A phenylalanine sits on a loop just beyond a largely hydrophobic strand at the chosen site on CheW, a chemotaxis protein from a Leptospiraceae bacterium. The binder is a 74-residue miniprotein. All structures and binding changes here are computational predictions, not observations.

The target sequence: MRKICTFKVNETSFGIDVLKVLGVLFQTDVVRVPHANKSIQGVILHRGQILTVVDLRKKFEMPDRAPDQKPLHTIVKTKRGLVSFLVDEVGEIQDIQQNTRMEISKQVMGIDSFFVSHSYKINGVLLSIIDAEKIIDMKSELSM

The starting binder: MILKFDFEIGGKKAVLEVDDEDDGSARVYYEGSDEYEEASKVKLYEEDDVWAVDFRLKKYKNIPYFEVKEKVER

Backbone model:
């Protein structure tokens, strides 16, 4: 049984292995940097480390948030270090069983299945598990 | 003094209430419910005119910490 930290980006539900989640930050301002990559929002200073912030709305080519919408940071462990994924909402922790796993469908989310490692059907709702390593791979931005 | 920090989790608006004069408990109140949750491992600090509170929630015990911030008005 695996525990998944769920979150939403533009009303679409995603998840990540909770063991990869270090923390969740609310109301942390991003220091913007000039960028060659649209999905990089900027950086934050967190516990003495500078973390890159990836805006998942931009990464998934979704509409921008409303001006009064406050996103939040999910701090994720990757092979390249800590990174922040900027999301709209953190959901509940889901316990999932392997037997609910299903094949990935691009048309369900309107995003490239390249960023999704697994999908599960939980109580009739699709939960797509993102591949954090592919999210932080800047080559995907250049090829799109 | 009771400090209040607004945030949203699990689809619900919530308020974290922390007593800045007491090295004590913090409580999370959820919108639409009379229930509250005691936050644990609470650490309140001020940096650069910002109050920050690190805390844990029992409902989310697998996540090491949550952090909420509010500007200090002087």
């Amino acid at each position: 049984m695996r525990k998944i930290c769920t979150f939403k980006v533009n009303e679409t539900s995603f998840g990540i292995d909770v063991l990869k989640v270090l923390g969740v930050l609310f109301q942390t301002d991003v220091v913007r940097v000039p960028h060659a990559n649209k999905s990089i929002q900027g950086v934050i200073l967190h516990r003495g480390q500078i973390l890159t912030v990836v805006d998942l709305r931009k990464k998934f080519e979704m509409p921008d948030r409303a001006p009064d919408q406050k996103p939040l940071h999910t701090i994720v462990k990757t092979k390249r270090g800590l990174v922040s994924f900027l999301v709209d909402e953190v959901g509940e922790i889901q316990d999932i069983q392997q037997n609910t796993r299903m094949e990935i469908s691009k048309q369900v989310m309107g995003i490239d299945s390249f960023f999704v490692s697994h999908s599960y059907k939980i109580n009739g709702v699709l939960l797509s598990i993102i591949d954090a390593e592919k999210i932080i791979d800047m080559k995907s931005e250049l090829s799109m | 003094m009771i400090l209040k920090f607004d945030f949203e989790i699990g689809g619900k608006k919530a308020v974290l209430e922390v007593d800045d004069e007491d090295d004590g408990s913090a409580r999370v109140y959820y919108e639409g419910s009379d229930e509250y949750e005691e936050a644990s491992k609470v650490k309140l600090y001020e940096e650069d005119d910002v109050w920050a509170v690190d805390f844990r929630l029992k409902k989310y015990k697998n996540i090491p910490y949550f952090e909420v911030k509010e500007k200090v008005e002087r």

At the start, the binder's Tyr65 and Glu67 form backbone hydrogen bonds with the target stretch from Val24 to that phenylalanine, Phe26, whose ring meets the binder's Phe7, Phe66 and Val68. From here on, residues belong to the binder unless assigned to the target. Each candidate is made from and compared with the reference, the best design so far.

What happens to predicted binding if we go with E67L? It gets much weaker. Glu67 pairs its backbone with target Val24 and Phe26 and rests against target Leu25, whereas Leu67 only grazes target Leu22, Gly23 and Val24 in a different pose. Leucine has the same backbone groups, so the side chain probably influences how this strand settles.

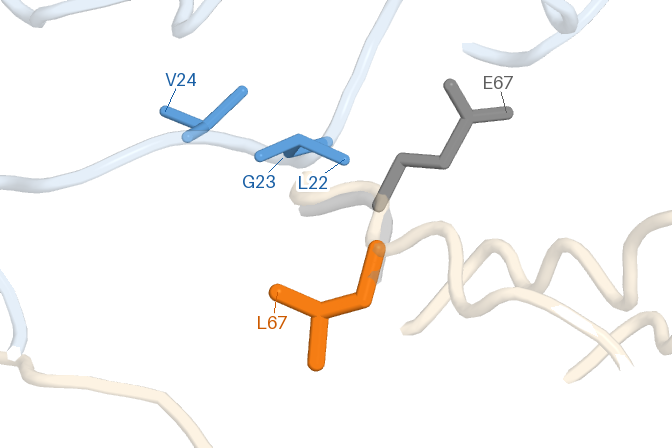
E67L beside target Leu22, Gly23 and Val24, with the old binder laid onto the new pose, the old side chain gray, the new orange and the target blue. Dashes in these pictures mark polar contacts in a single prediction; the description keeps to bonds found in a majority of the models.

Claim: G10K/Y65V is a better binder than the reference. Agree or disagree? Disagree; it is predicted to bind far worse. Val65 keeps the backbone bond to target Val24 but gives up the tyrosine's packing and its hydrogen bond to target His46. In the loop, Lys10 loses glycine's backbone bond to target Val90. The pose shifts and Gly11 and Tyr60 lose hydrogen bonds too; either change could be responsible.

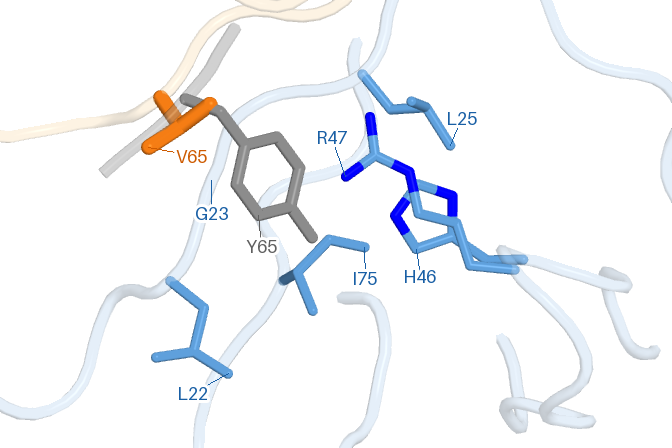
Y65V among target Leu22, Leu25, His46 and Arg47.

In which direction does Y65M shift predicted affinity? Neither; it is about unchanged, and Tyr65 stays. Methionine retains the backbone bond to target Val24 and the packing against target Leu25. Elsewhere, Lys59 gains a salt bridge to target Glu92 and Lys69 meets target Gln27, which may offset the ring's lost contacts.

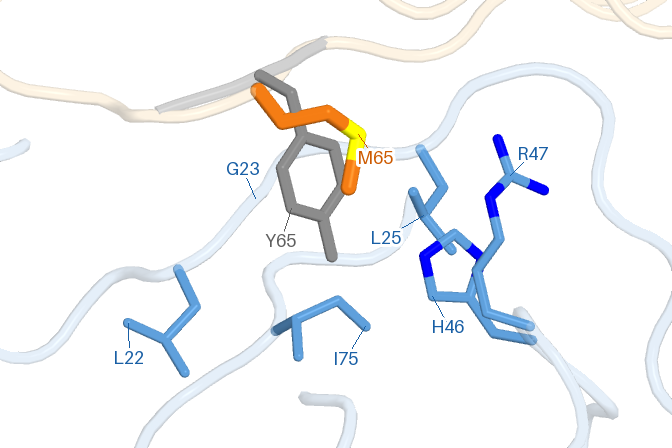
Y65M among target Leu22, Leu25, His46 and Arg47.

Is N62V/Y65T a weaker or stronger partner for the target? Much weaker, the model suggests. Loop residue Asn62 lies against target Val18, which Val62 hardly reaches, and Thr65 keeps only its backbone bond to target Val24. Short, branched side chains at 65 may lack methionine's reach, though neither valine nor threonine is tested alone.

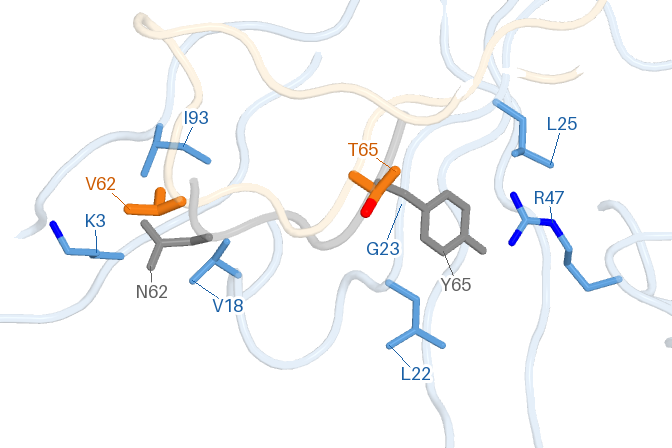
N62V/Y65T with target Val18, Leu22, Leu25 and Arg47.

Does N62E show enhanced affinity over the reference? Yes, predicted affinity is enhanced, and this candidate becomes the reference. Glu62 still touches target Val18 and adds packing and a salt bridge with target Lys3. Its extra length and negative charge plausibly suit that lysine. Neighbouring Ile63 trades target Ile93 for Val18.

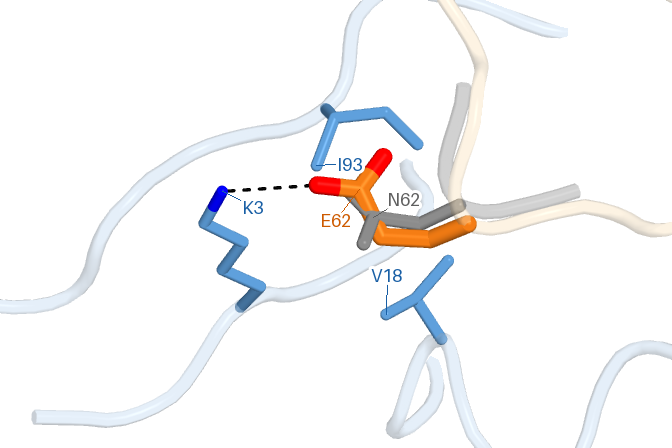
N62E near target Lys3, Val18 and Ile93.

What happens to binding with E67Q? Nothing much in the prediction, so the reference keeps Glu67. Glutamine makes the same backbone bonds to target Val24 and Phe26 and the same contact with target Leu25, suggesting that the negative charge is dispensable here.

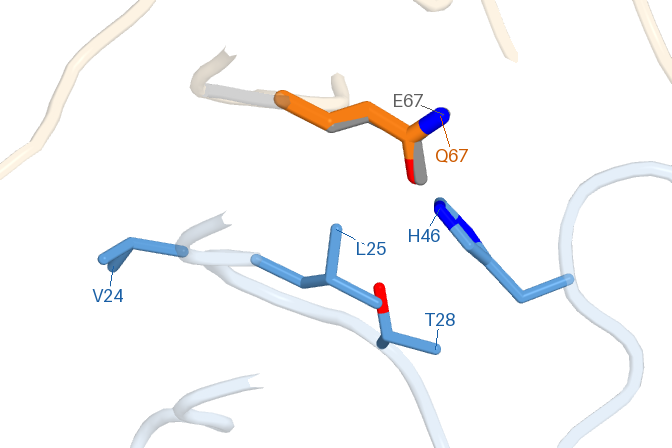
E67Q beside target Val24, Leu25 and Thr28.

Claim: F7V/Y60D/F66W/E67D binds better than the reference. Agree or disagree? Disagree; predicted binding is far worse. In the reference, Phe7 and Phe66 meet target Phe26, Tyr60 lies against target Glu92 and Ile93, and Glu67 pairs with the target backbone. The candidate cannot be placed reliably, so its contacts offer no explanation.

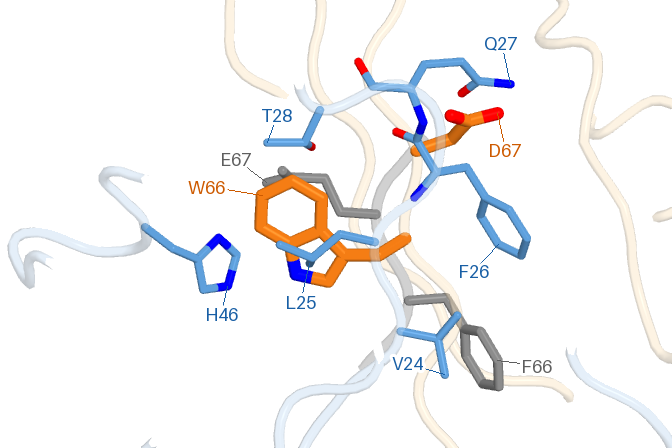
F66W/E67D laid onto the earlier pose, near target Val24, Leu25 and Phe26.

Which way does F7E/E67N move predicted affinity? Sharply downward. Both new residues keep their predecessors' contacts, but Asp6 loses its bond to target Gln27, Ile9 leaves target Val90, Ile63 leaves target Val18, and Lys61 nears the like-charged target Lys3. A carboxylate may be a poor neighbour for target Phe26, although the shorter side chain at 67 could also matter.

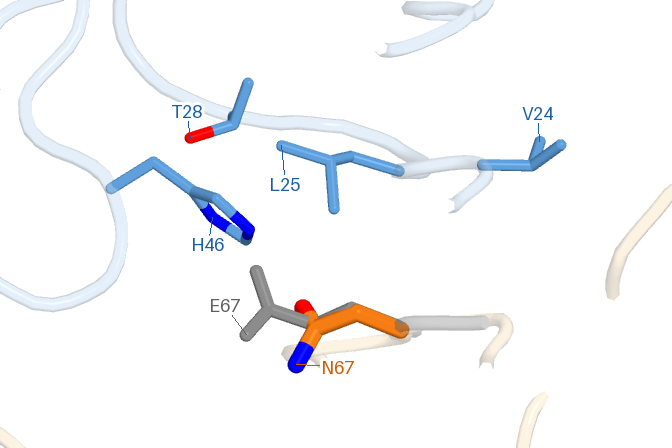
E67N beside target Val24, Leu25 and Thr28.

Is F7H/E8A/G11I/E67G a weaker or stronger partner? Far weaker, by prediction, and no dependable pose emerges. Gly11 had offered a backbone bond to target Glu89. Putting a bulky residue in that loop and a flexible glycine in the pairing strand could disturb both, but no single change is isolated.

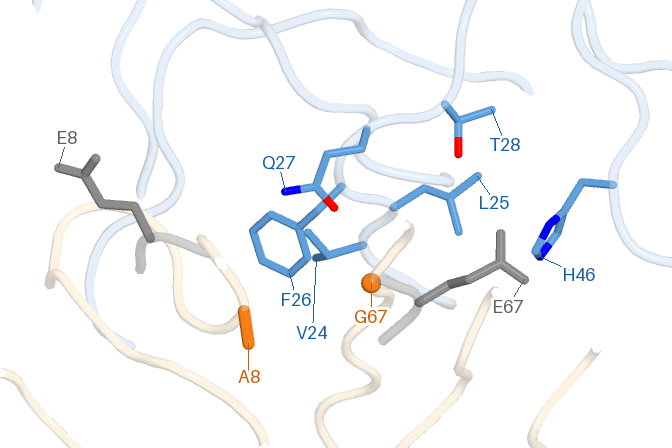
E8A/E67G laid onto the earlier pose, near target Val24, Leu25 and Phe26.

Does E8P/E62M/Y65K/F66L show enhanced affinity? No, computed affinity is greatly diminished, and the binder's placement is uncertain. Methionine cannot form Glu62's salt bridge, proline tends to disrupt strands, and two interface rings disappear. Any of these might contribute.

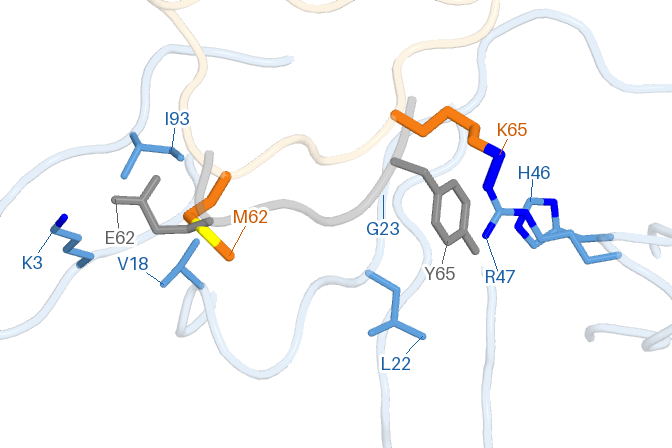
E62M/Y65K with target Lys3, Val18, His46 and Arg47.

What happens if we go with E8W/P64L/Y65W/E67M? Predicted binding gets much weaker. Pro64, Tyr65 and Glu67 normally follow the target from Leu22 to Phe26. Replacing them together may spoil that fit, but without a trustworthy pose the cause remains open.

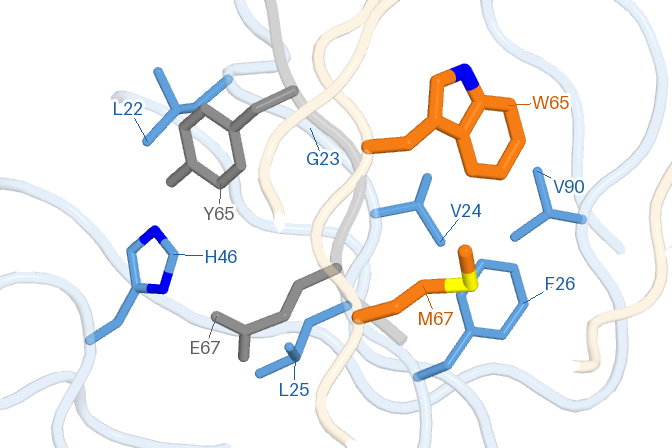
Y65W/E67M along target Leu22 to Phe26.

Claim: F7V is a better binder than the reference. Agree or disagree? Disagree; it is predicted to bind worse. Val7, on the first strand, still touches target Phe26, and Phe55 joins it. However, Ile9 leaves target Val90, and Tyr65 and Lys69 lose backbone bonds to target Leu22 and Gln27. The larger ring may help seat the surrounding interface.

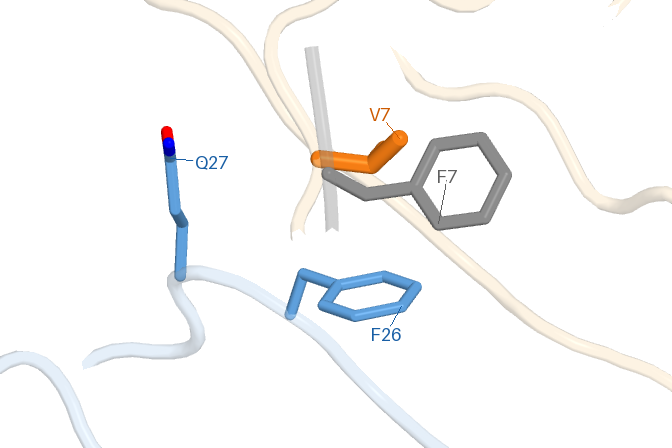
F7V next to target Phe26 and Gln27.

In which direction does E8T/G10A/Y60W/E67Q shift predicted affinity? Upward, and all four changes enter the reference. Thr8 removes a negative charge near target Glu89. Ala10 and Trp60 keep their hydrogen bonds to the backbone of target Val90 and Gly91, respectively, and both add packing on that glycine. Gln67 preserves glutamate's contacts, while Ile63 and Tyr65 lose some of theirs. Less repulsion and closer packing may explain the gain, but the credit cannot be divided.

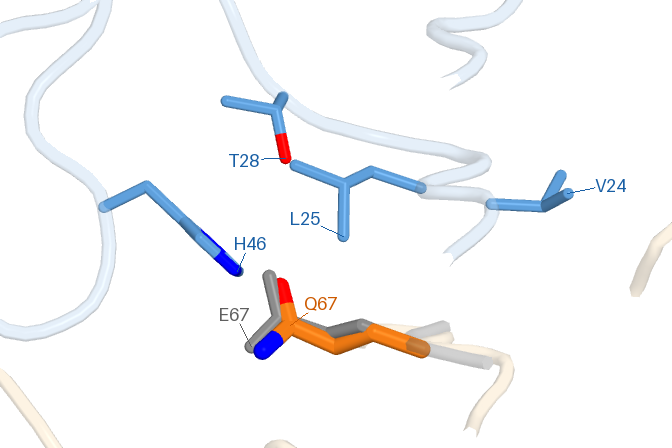
E67Q with target Val24, Leu25, Thr28 and His46.

Is A52V/D54Y a weaker or stronger partner? Stronger, the model suggests, and both changes are carried forward. Strand residue 54 exchanges a salt bridge with target Arg47 for packing against target His46 and Arg47, whose flat groups can suit an aromatic ring. Gln67 also gains a hydrogen bond to target Thr28. Position 52 has no lasting target contact before or after, though valine might steady the strand.

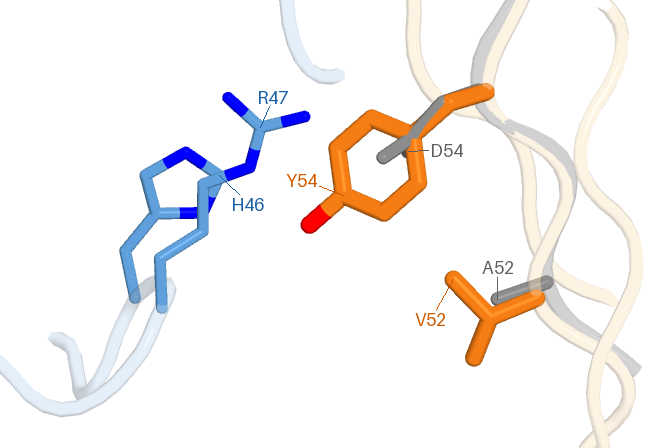
A52V/D54Y with target His46 and Arg47.

Does V68H show enhanced affinity over the reference? No, predicted affinity is greatly diminished. Val68 rests against target Phe26 from the pairing strand, whereas His68 finds no stable contact. Asp6 and Lys69 also lose their hold on target Gln27. This spot seems to suit a compact hydrophobic side chain better than a polar ring.

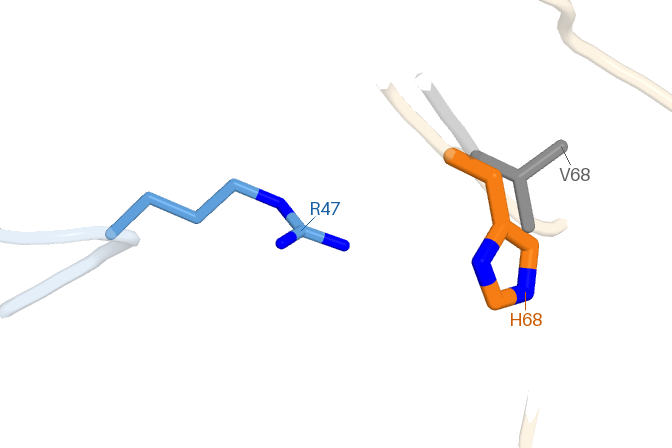
V68H with target Arg47, the old binder laid onto the new pose.

What happens to binding with D6E? It is predicted to be roughly unchanged, so Asp6 stays. Both residues bond to target Gln27 through the first strand's backbone, which probably explains why side-chain length matters little.

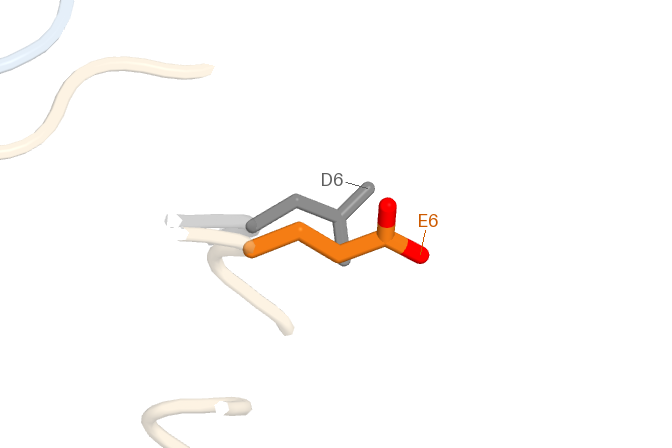
D6E, with no target residue close enough to be drawn.

Claim: A10Q/E62R/F66L/Q67D binds better than the reference. Agree or disagree? Disagree; predicted binding is far worse, with no reliable pose to inspect. Arg62 would bring a positive charge toward target Lys3, Gln10 might crowd target Gly91, and Leu66 and Asp67 shrink side chains along the pairing strand. These remain untested explanations.

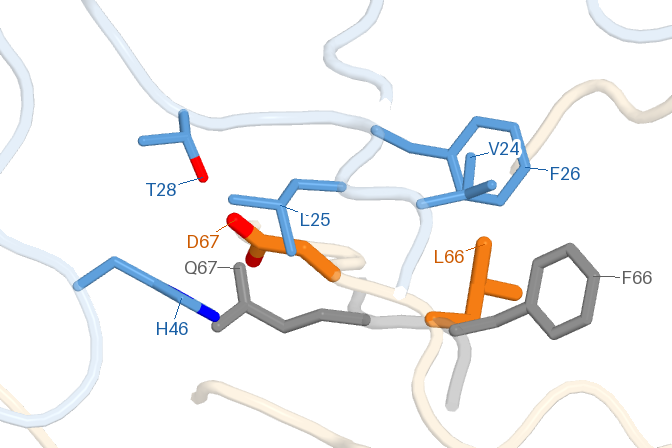
F66L/Q67D laid onto the earlier pose, near target Val24, Phe26 and Thr28.

The best design carries E8T/G10A/A52V/D54Y/Y60W/N62E/E67Q. It is predicted to bind far better than the start, with a confidently modelled interface.

Its sequence: MILKFDFTIAGKKAVLEVDDEDDGSARVYYEGSDEYEEASKVKLYEEDDVWVVYFRLKKWKEIPYFQVKEKVER

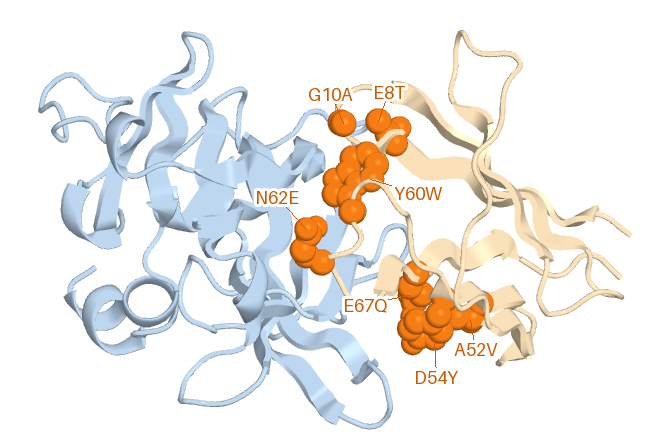
The final complex, with the target pale blue, the binder pale orange and side chains that differ from the start as orange spheres.

The predictions favor a binder whose strand at positions 65 to 69 hydrogen-bonds along target Leu22 to Gln27, while Phe7, Phe66 and Val68 give target Phe26 hydrophobic company. Position 67 accepts glutamate or glutamine, position 65 tyrosine or methionine, and position 6 either acidic residue. Around this core, they favor glutamate at 62 facing target Lys3. With support only from combined changes, they also favor tyrosine at 54 against target His46 and Arg47, valine at 52, alanine at 10 and tryptophan at 60 against target Gly91, and an uncharged residue at 8.

The clearest things to avoid are leucine at 67, histidine at 68 and, less severely, valine at 7. Short, branched residues at 65 are also suspect, as is replacing several aromatic interface residues at once.